Designing a minibinder against an EthD domain-containing protein

The surface this binder covers on its target, a bacterial EthD domain-containing protein, has two parts: a helical stretch mixing small, nonpolar and charged side chains, and a largely hydrophobic patch on the neighboring strands. All structures and binding outcomes here are computed, and none has been measured.

Target sequence: MRRIVSLHGHPTDPAAFDDYYRNTHTPLVQQIPGVSNVRFGHVLPMSDGSPAPFYLVSDVYFDDDAAFDTAQSSPEMAAALADVPRFATGGVTIMLCDFEDFPPMFGGPEGTSTRP

Starting binder, 94 residues: SKKLFIKKFAKLLKKFMDVFLKVKEPESFTFAFKILVNFLVYRAKKAGIKYGQAQGVIDVFIKGVDEYAKMYPDAKEKYDEVYKVIDKTFKSLD

This is the structural model for those sequences.
Amino acid sequence: MRRIVSLHGHPTDPAAFDDYYRNTHTPLVQQIPGVSNVRFGHVLPMSDGSPAPFYLVSDVYFDDDAAFDTAQSSPEMAAALADVPRFATGGVTIMLCDFEDFPPMFGGPEGTSTRP
Amino acid sequence: SKKLFIKKFAKLLKKFMDVFLKVKEPESFTFAFKILVNFLVYRAKKAGIKYGQAQGVIDVFIKGVDEYAKMYPDAKEKYDEVYKVIDKTFKSLD
Repeated sequence: MRRIVSLHGHPTDPAAFDDYYRNTHTPLVQQIPGVSNVRFGHVLPMSDGSPAPFYLVSDVYFDDDAAFDTAQSSPEMAAALADVPRFATGGVTIMLCDFEDFPPMFGGPEGTSTRP
Repeated sequence: SKKLFIKKFAKLLKKFMDVFLKVKEPESFTFAFKILVNFLVYRAKKAGIKYGQAQGVIDVFIKGVDEYAKMYPDAKEKYDEVYKVIDKTFKSLD
């Protein structure tokens, strides 16, 4: 399973970052053809209360290579990528990742119930 | 099927040039273009495509930057960087 994983550094204005990310940026990502899911999460502080190394993590999901090929050649992908410098004041690292899934054998909440 | 894969990418990328040409900030354009080049080269590597087989896609990327630079000429340093990234990244297809 292929994902685009983004690690956002701490923005100069976290409230403005969150508002823009949720209400302007995420809708652009949701329009990308071939995307099967989009998630983001704020990184929690360290257990001693010190700042986390990153502010926000996002995942964009693709079911297979054909879905990714459709997305990466889409005008919607180009628009979403071009939007990033408009809000990412803390910097961002964007990574293309291949994931292997290891679902639990029994009893877990999951999107799939079978092993490959 | 490598030849068909390359033709598909070149055709799709040409369709997206209108979106790229509407990006009014050269920093936003060059950021997005560099990321897209890396995504496409990764996919080409996985398909076993070599540098010499990728010329059609390379030409579309180069033309896209050329057209954008004509519209927003004041960011020459950013465009020079993008041309270098295209060249370096596609040469990794050895």

At the start, the binder's first helix lies along target S73 to A78. Its second helix runs from target A82 and P85 across the strands to F68 and D69. Each mutant is made from the working design, the best so far, and compared with it.

1. Relative to the starting binder, would F20Q be expected to raise or lower binding? Neither; it would likely leave binding unchanged. In the binder's first helix, F20 rests against target A78. Glutamine keeps that contact and adds a hydrogen bond to the alanine's backbone, while binder F16 also reaches A78. An aromatic ring seems dispensable at position 20. The start remains the working design.

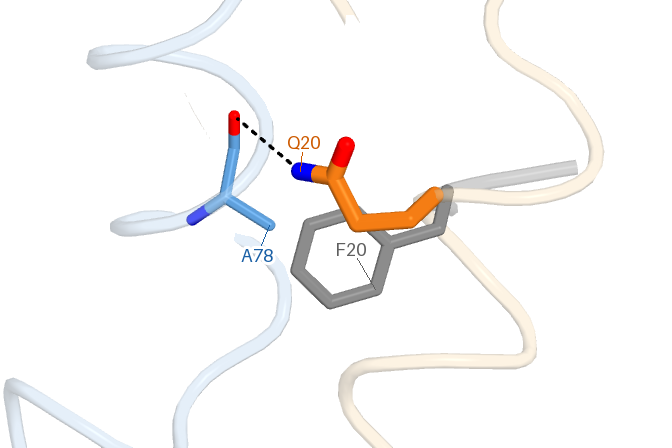
F20Q beside target A78, with the old side chain in gray, the new one in orange and the target in blue. Dashes in these pictures mark polar contacts in a single prediction; the text counts only contacts that most of the models share.

2. Is the I35T mutant predicted to bind the target worse? No, far better. Isoleucine in the second helix touches target L81, whereas threonine meets both L81 and the strand residue I94. Binder F39 gains contact with I94 as well. A smaller side chain that reaches more of the target suggests that the helix can now settle closer to the strands. I35T joins the working design.

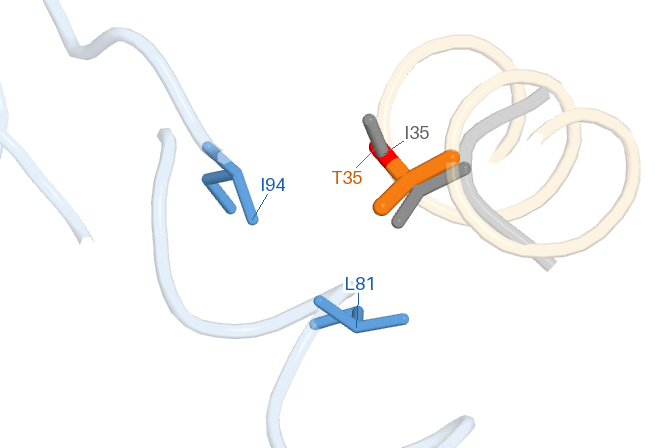
I35T with target L81 and I94.

3. Does V19I+F20I weaken or strengthen modelled binding? Neither; it holds steady. In the first helix, V19 covers target P75, A78 and A79, and isoleucine keeps P75 and A78. I20 only grazes target A78, where F20 sits firmly. Binder F16 loses target Q72 and binder L36 loses A78 and L81, but binder K46 gains a salt bridge to target D65, which may compensate. Neither mutation is kept.

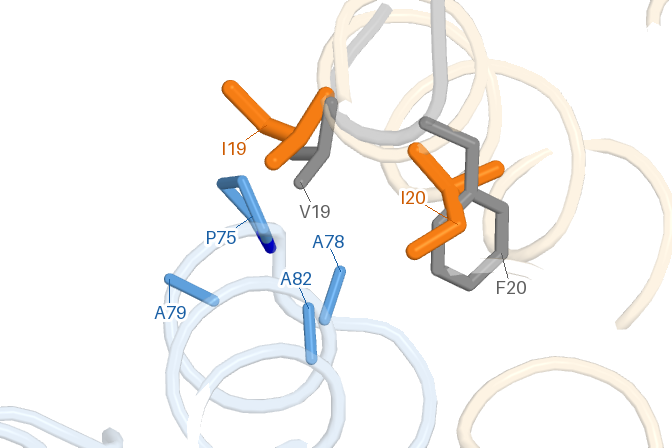
V19I+F20I with target P75, A78, A79 and A82.

4. Would A32L+R43A be expected to raise or lower binding? Lower it sharply, most likely. Both sites are in the second helix: A32 fits against target L81 and A82, while R43 touches target F68 and forms a salt bridge with D69. The mutant cannot be placed reliably on the target. Leucine may crowd a tight spot, and alanine cannot pair with a charge, but their effects are not separated. The working design stands.

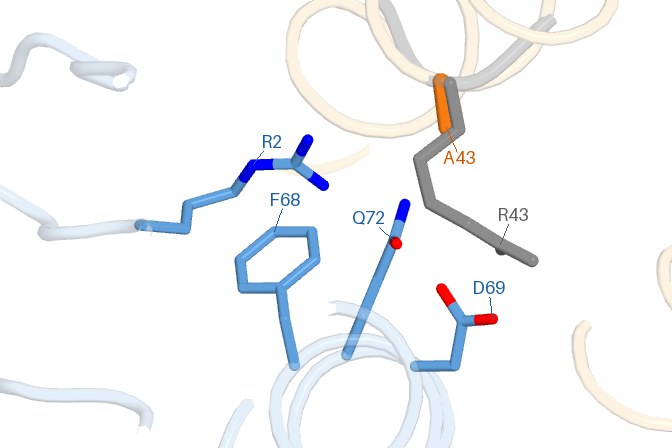
R43A, laid onto the working design's pose, with target R2, F68, D69 and Q72.

5. Is the F31L mutant predicted to bind worse? Yes, far worse. From the second helix, F31 spans target V84, P85, V92 and I94, a nonpolar patch where helix meets strand. With leucine, no dependable bound arrangement emerges. Since this is the only mutation, hydrophobicity alone appears insufficient, and the patch probably needs the reach and broad face of the ring. F31 stays.

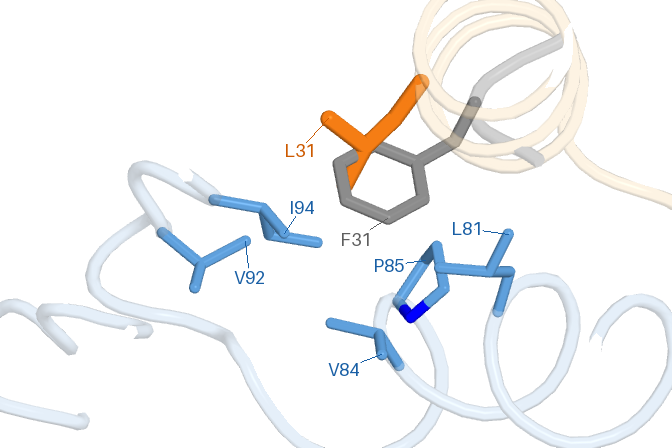
F31L with target L81, V84, P85, V92 and I94.

6. Does K15V+S28M+Y42M weaken or strengthen predicted binding? It weakens it greatly. K15 in the first helix only brushes target S73 and P75. In the second, S28 hydrogen-bonds to the backbone of target A82, and Y42 leans on target L96. The mutant's placement is uncertain. Methionine at 28 adds bulk and removes the hydroxyl, a plausible cause, though the other mutations may contribute. All are dropped.

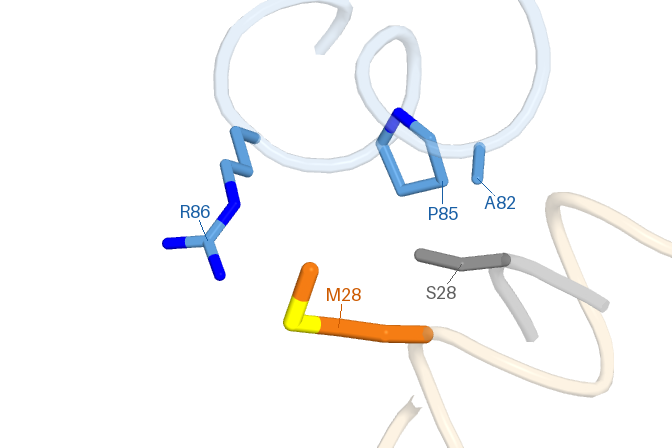
S28M with target A82, P85 and R86.

7. Would E27F be expected to raise or lower binding? Lower it, most likely, and by a lot. E27 in the second helix lies at the fringe of target P85, and phenylalanine makes fuller contact there. However, the salt bridge from binder E25 to target R86 disappears, and binder F16 and L36 lose target Q72 and A78, respectively. The ring may win its local contact by shifting the rest of the binder. E27 is retained.

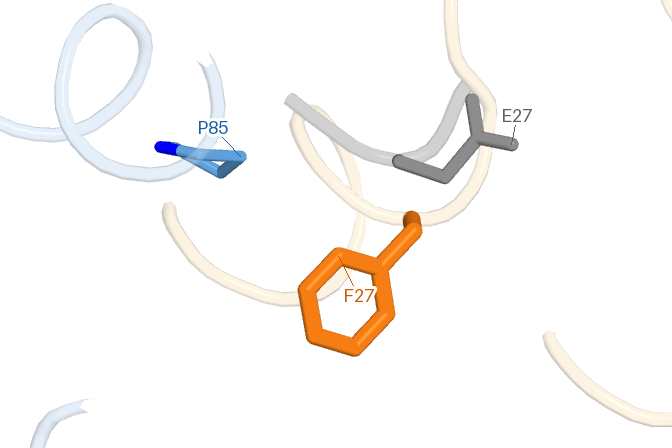
E27F with target P85.

8. Is F31G+T35V predicted to bind worse? Yes, much worse. In the second helix, glycine removes the ring that covers target V84, P85, V92 and I94, while valine replaces the threonine next to target L81 and I94. No trustworthy complex results. Given the outcome of F31L, losing the ring is the likelier cause, and glycine can also destabilize a helix. The pair is set aside.

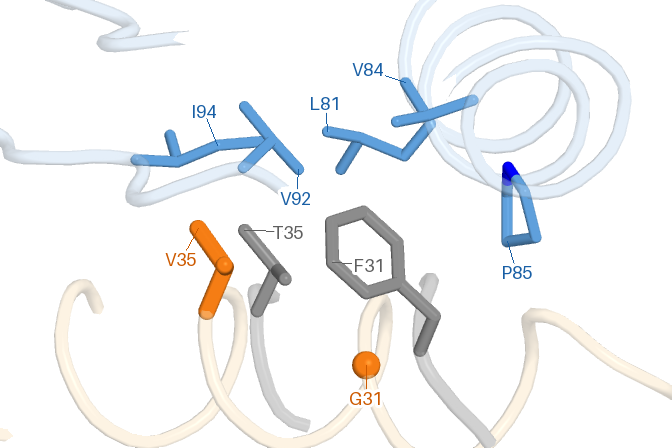
F31G+T35V, laid onto the working design's pose, with target L81, V84, P85, V92 and I94.

9. Does F31N+L36M+F39Q weaken or strengthen computed binding? It weakens it severely. Along the second helix, F31 covers the patch around target V92, L36 meets target A78 and L81, and F39 lies on target I4, F68, I94 and L96. The mutant has no well-defined position. Polar amides probably suit these greasy surfaces poorly, but because F31 changes too, the separate cost of F39Q is unknown. Nothing carries forward.

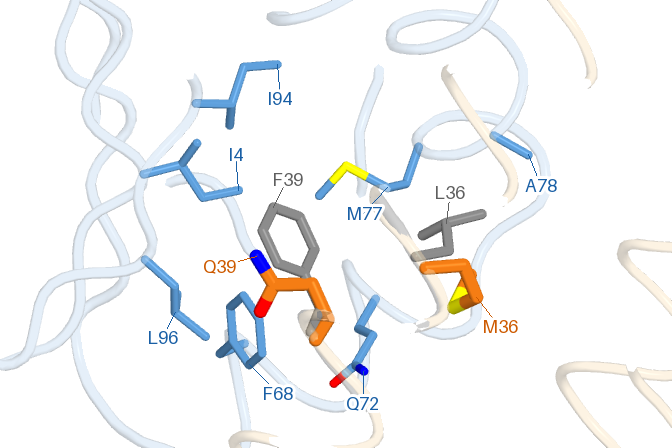
L36M+F39Q, laid onto the working design's pose, with target I4, F68, A78, I94 and L96.

10. Would L36V be expected to raise or lower binding? Lower it, most likely. Leucine extends from the second helix to target A78 and L81, whereas the shorter valine hardly reaches L81. Binder F16 also loses target Q72. New contacts from binder F39 to target M77 and binder Y42 to target R2 apparently do not make up the difference. Length seems to matter here, and L36 stays.

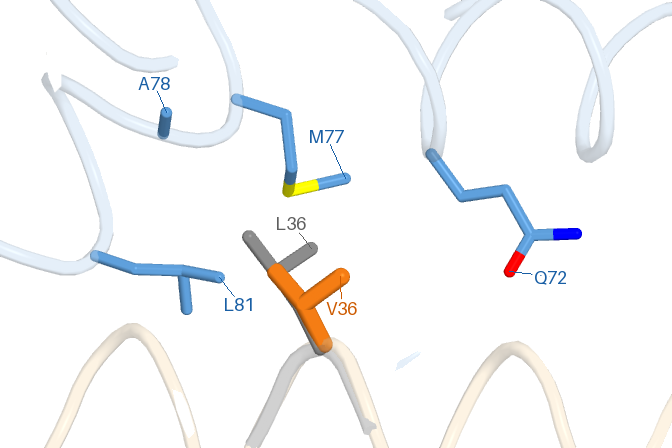
L36V with target Q72, M77, A78 and L81.

11. Is F16Q+L40K predicted to bind worse? No, far better. F16 in the first helix lies against target Q72, S73 and A78; glutamine instead hydrogen-bonds to the backbone of Q72 and S74. L40 in the second helix skims target Q72, while lysine hydrogen-bonds to Q72 and S73. Binder F9 also gains target D69. This edge of the target seems to reward polar partners, though the pair alone cannot show which matters more. Both mutations enter the working design.

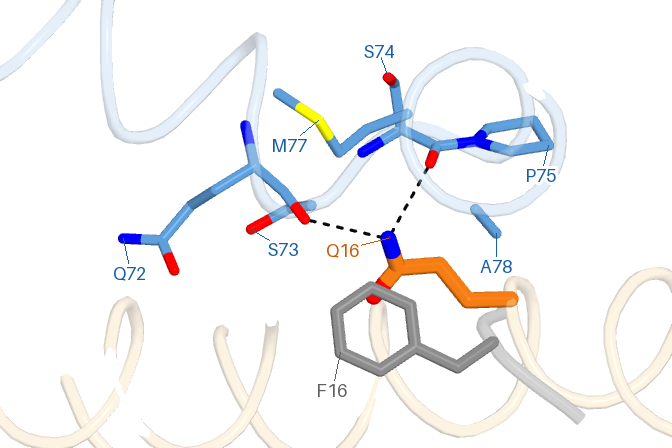
F16Q with target Q72, S73, S74 and A78.

12. Does F20N+Y42E+R43Q weaken or strengthen modelled binding? It weakens it greatly. In the first helix, N20 nearly loses the contact F20 makes with target A78. In the second, E42 keeps target L96 but gives up tyrosine's contact with R2 and hydrogen bond to D98. Q43 touches target Q72 in place of arginine's salt bridges to D65 and D69. Making the binder more negative beside these acidic residues is a plausible cause. The working design is unchanged.

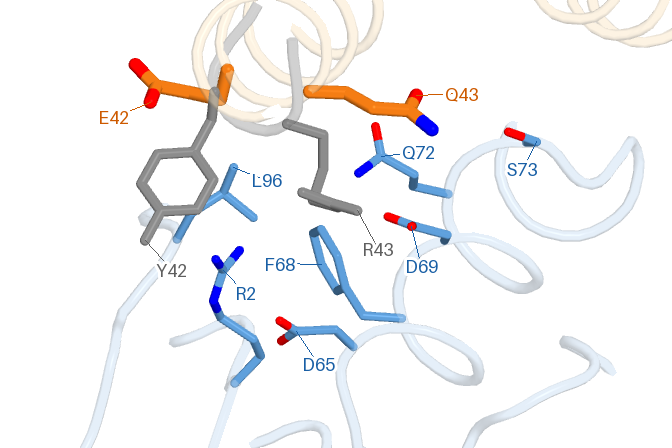
Y42E+R43Q with target R2, D65, D69, Q72 and L96.

13. Would T35V be expected to raise or lower binding? Neither; it would likely stay about the same. Valine is close to threonine in shape and meets the same target residues, L81 and I94, from the second helix. This suggests that the earlier gain over isoleucine comes from smaller size, with little owed to the hydroxyl. T35 remains.

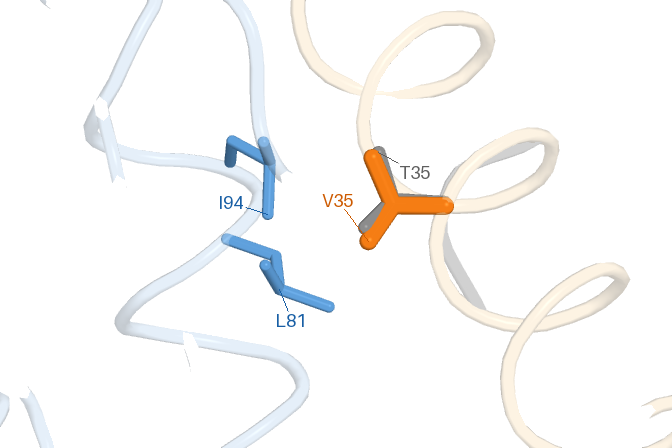
T35V with target L81 and I94.

14. Is F9L+S28A predicted to bind worse? Yes, worse. In the first helix, F9 touches target D69, while leucine only brushes Q72 and S73. In the second, alanine meets target P85 but cannot make serine's hydrogen bond to the backbone of target A82. Binder E27, L36 and F39 lose contacts too. The missing hydrogen bond may loosen the helix's seating, although F9L could share the blame. Neither is adopted.

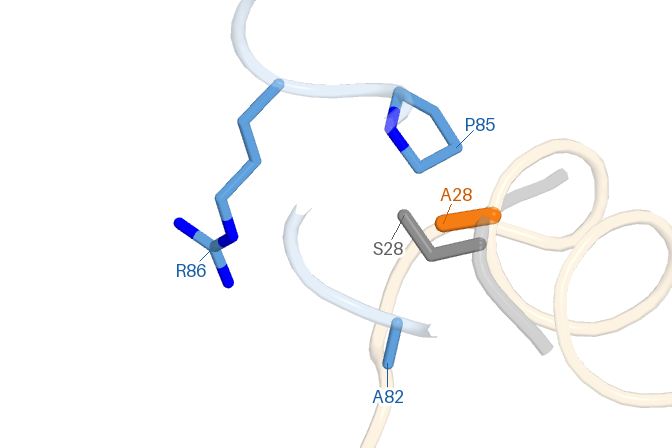
S28A with target A82, P85 and R86.

15. Does F9E+F20L+K40L weaken or strengthen predicted binding? It strengthens it. In the first helix, E9 leaves target D69 and grazes S73, while L20 preserves the contact with target A78. Restoring L40 in the second helix removes lysine's hydrogen bonds. Meanwhile, binder Q16 adds a hydrogen bond to the backbone of target S73 and a contact with A78, and binder F31 reaches target L81. These mixed changes do not fully explain the gain, but K40 is evidently dispensable in this setting. All three mutations are kept.

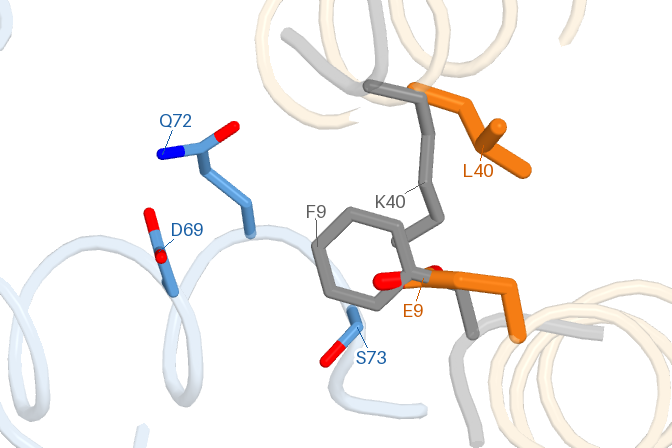
F9E+K40L with target D69, Q72 and S73.

16. Would S28W+L36Y+Y42Q be expected to raise or lower binding? Lower it substantially, most likely. All three sit in the second helix. W28 spreads over target A82, P85 and R86 but lacks serine's hydrogen bond. Y36 trades target A78 for Q72 and M77, and Q42 bonds to the backbone of target L96 while losing F68 and Q72. Binder Q16 loses its hydrogen bonds to target S73 and S74, suggesting that the added bulk displaces the first helix. The working design stands.

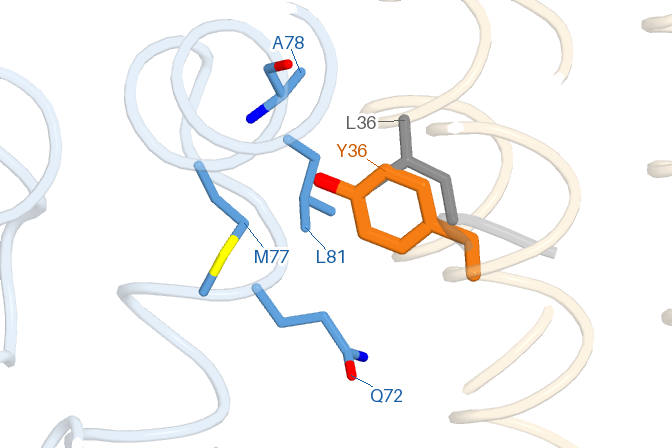
L36Y with target Q72, M77, A78 and L81.

The best design overall is mutant 15, which is predicted to bind far better than the start. It carries F9E+F16Q+F20L+I35T, with position 40 back at its original leucine.

Final sequence: SKKLFIKKEAKLLKKQMDVLLKVKEPESFTFAFKTLVNFLVYRAKKAGIKYGQAQGVIDVFIKGVDEYAKMYPDAKEKYDEVYKVIDKTFKSLD

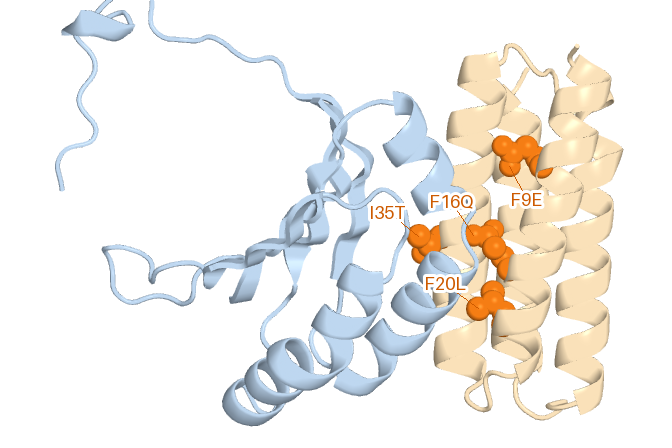
The final complex, with the target in pale blue, the binder in pale orange and side chains that differ from the start as orange spheres.

For this target, the predictions favor a closely fitted, mostly hydrophobic face on the binder's second helix. The clearest requirement is F31 over target V84, P85, V92 and I94, where even leucine falls far short. Binder position 35 does better with a compact threonine or valine than with isoleucine, while position 36 benefits from leucine's reach toward target A78 and L81. Binder A32 and F39 also look worth keeping, though they change only in combinations.

Around that core, the predictions favor polar partners: binder Q16 for the target backbone from Q72 to S74, binder S28 for the backbone of target A82, binder E25 for target R86, and positive charge near target D69. None of these roles is isolated by a single mutation. Binder position 20 is comparatively tolerant. The changes to avoid are shrinking binder F31 or L36, adding bulk at binder positions 27, 28 or 32, and making the binder more negative beside the target's acidic edge.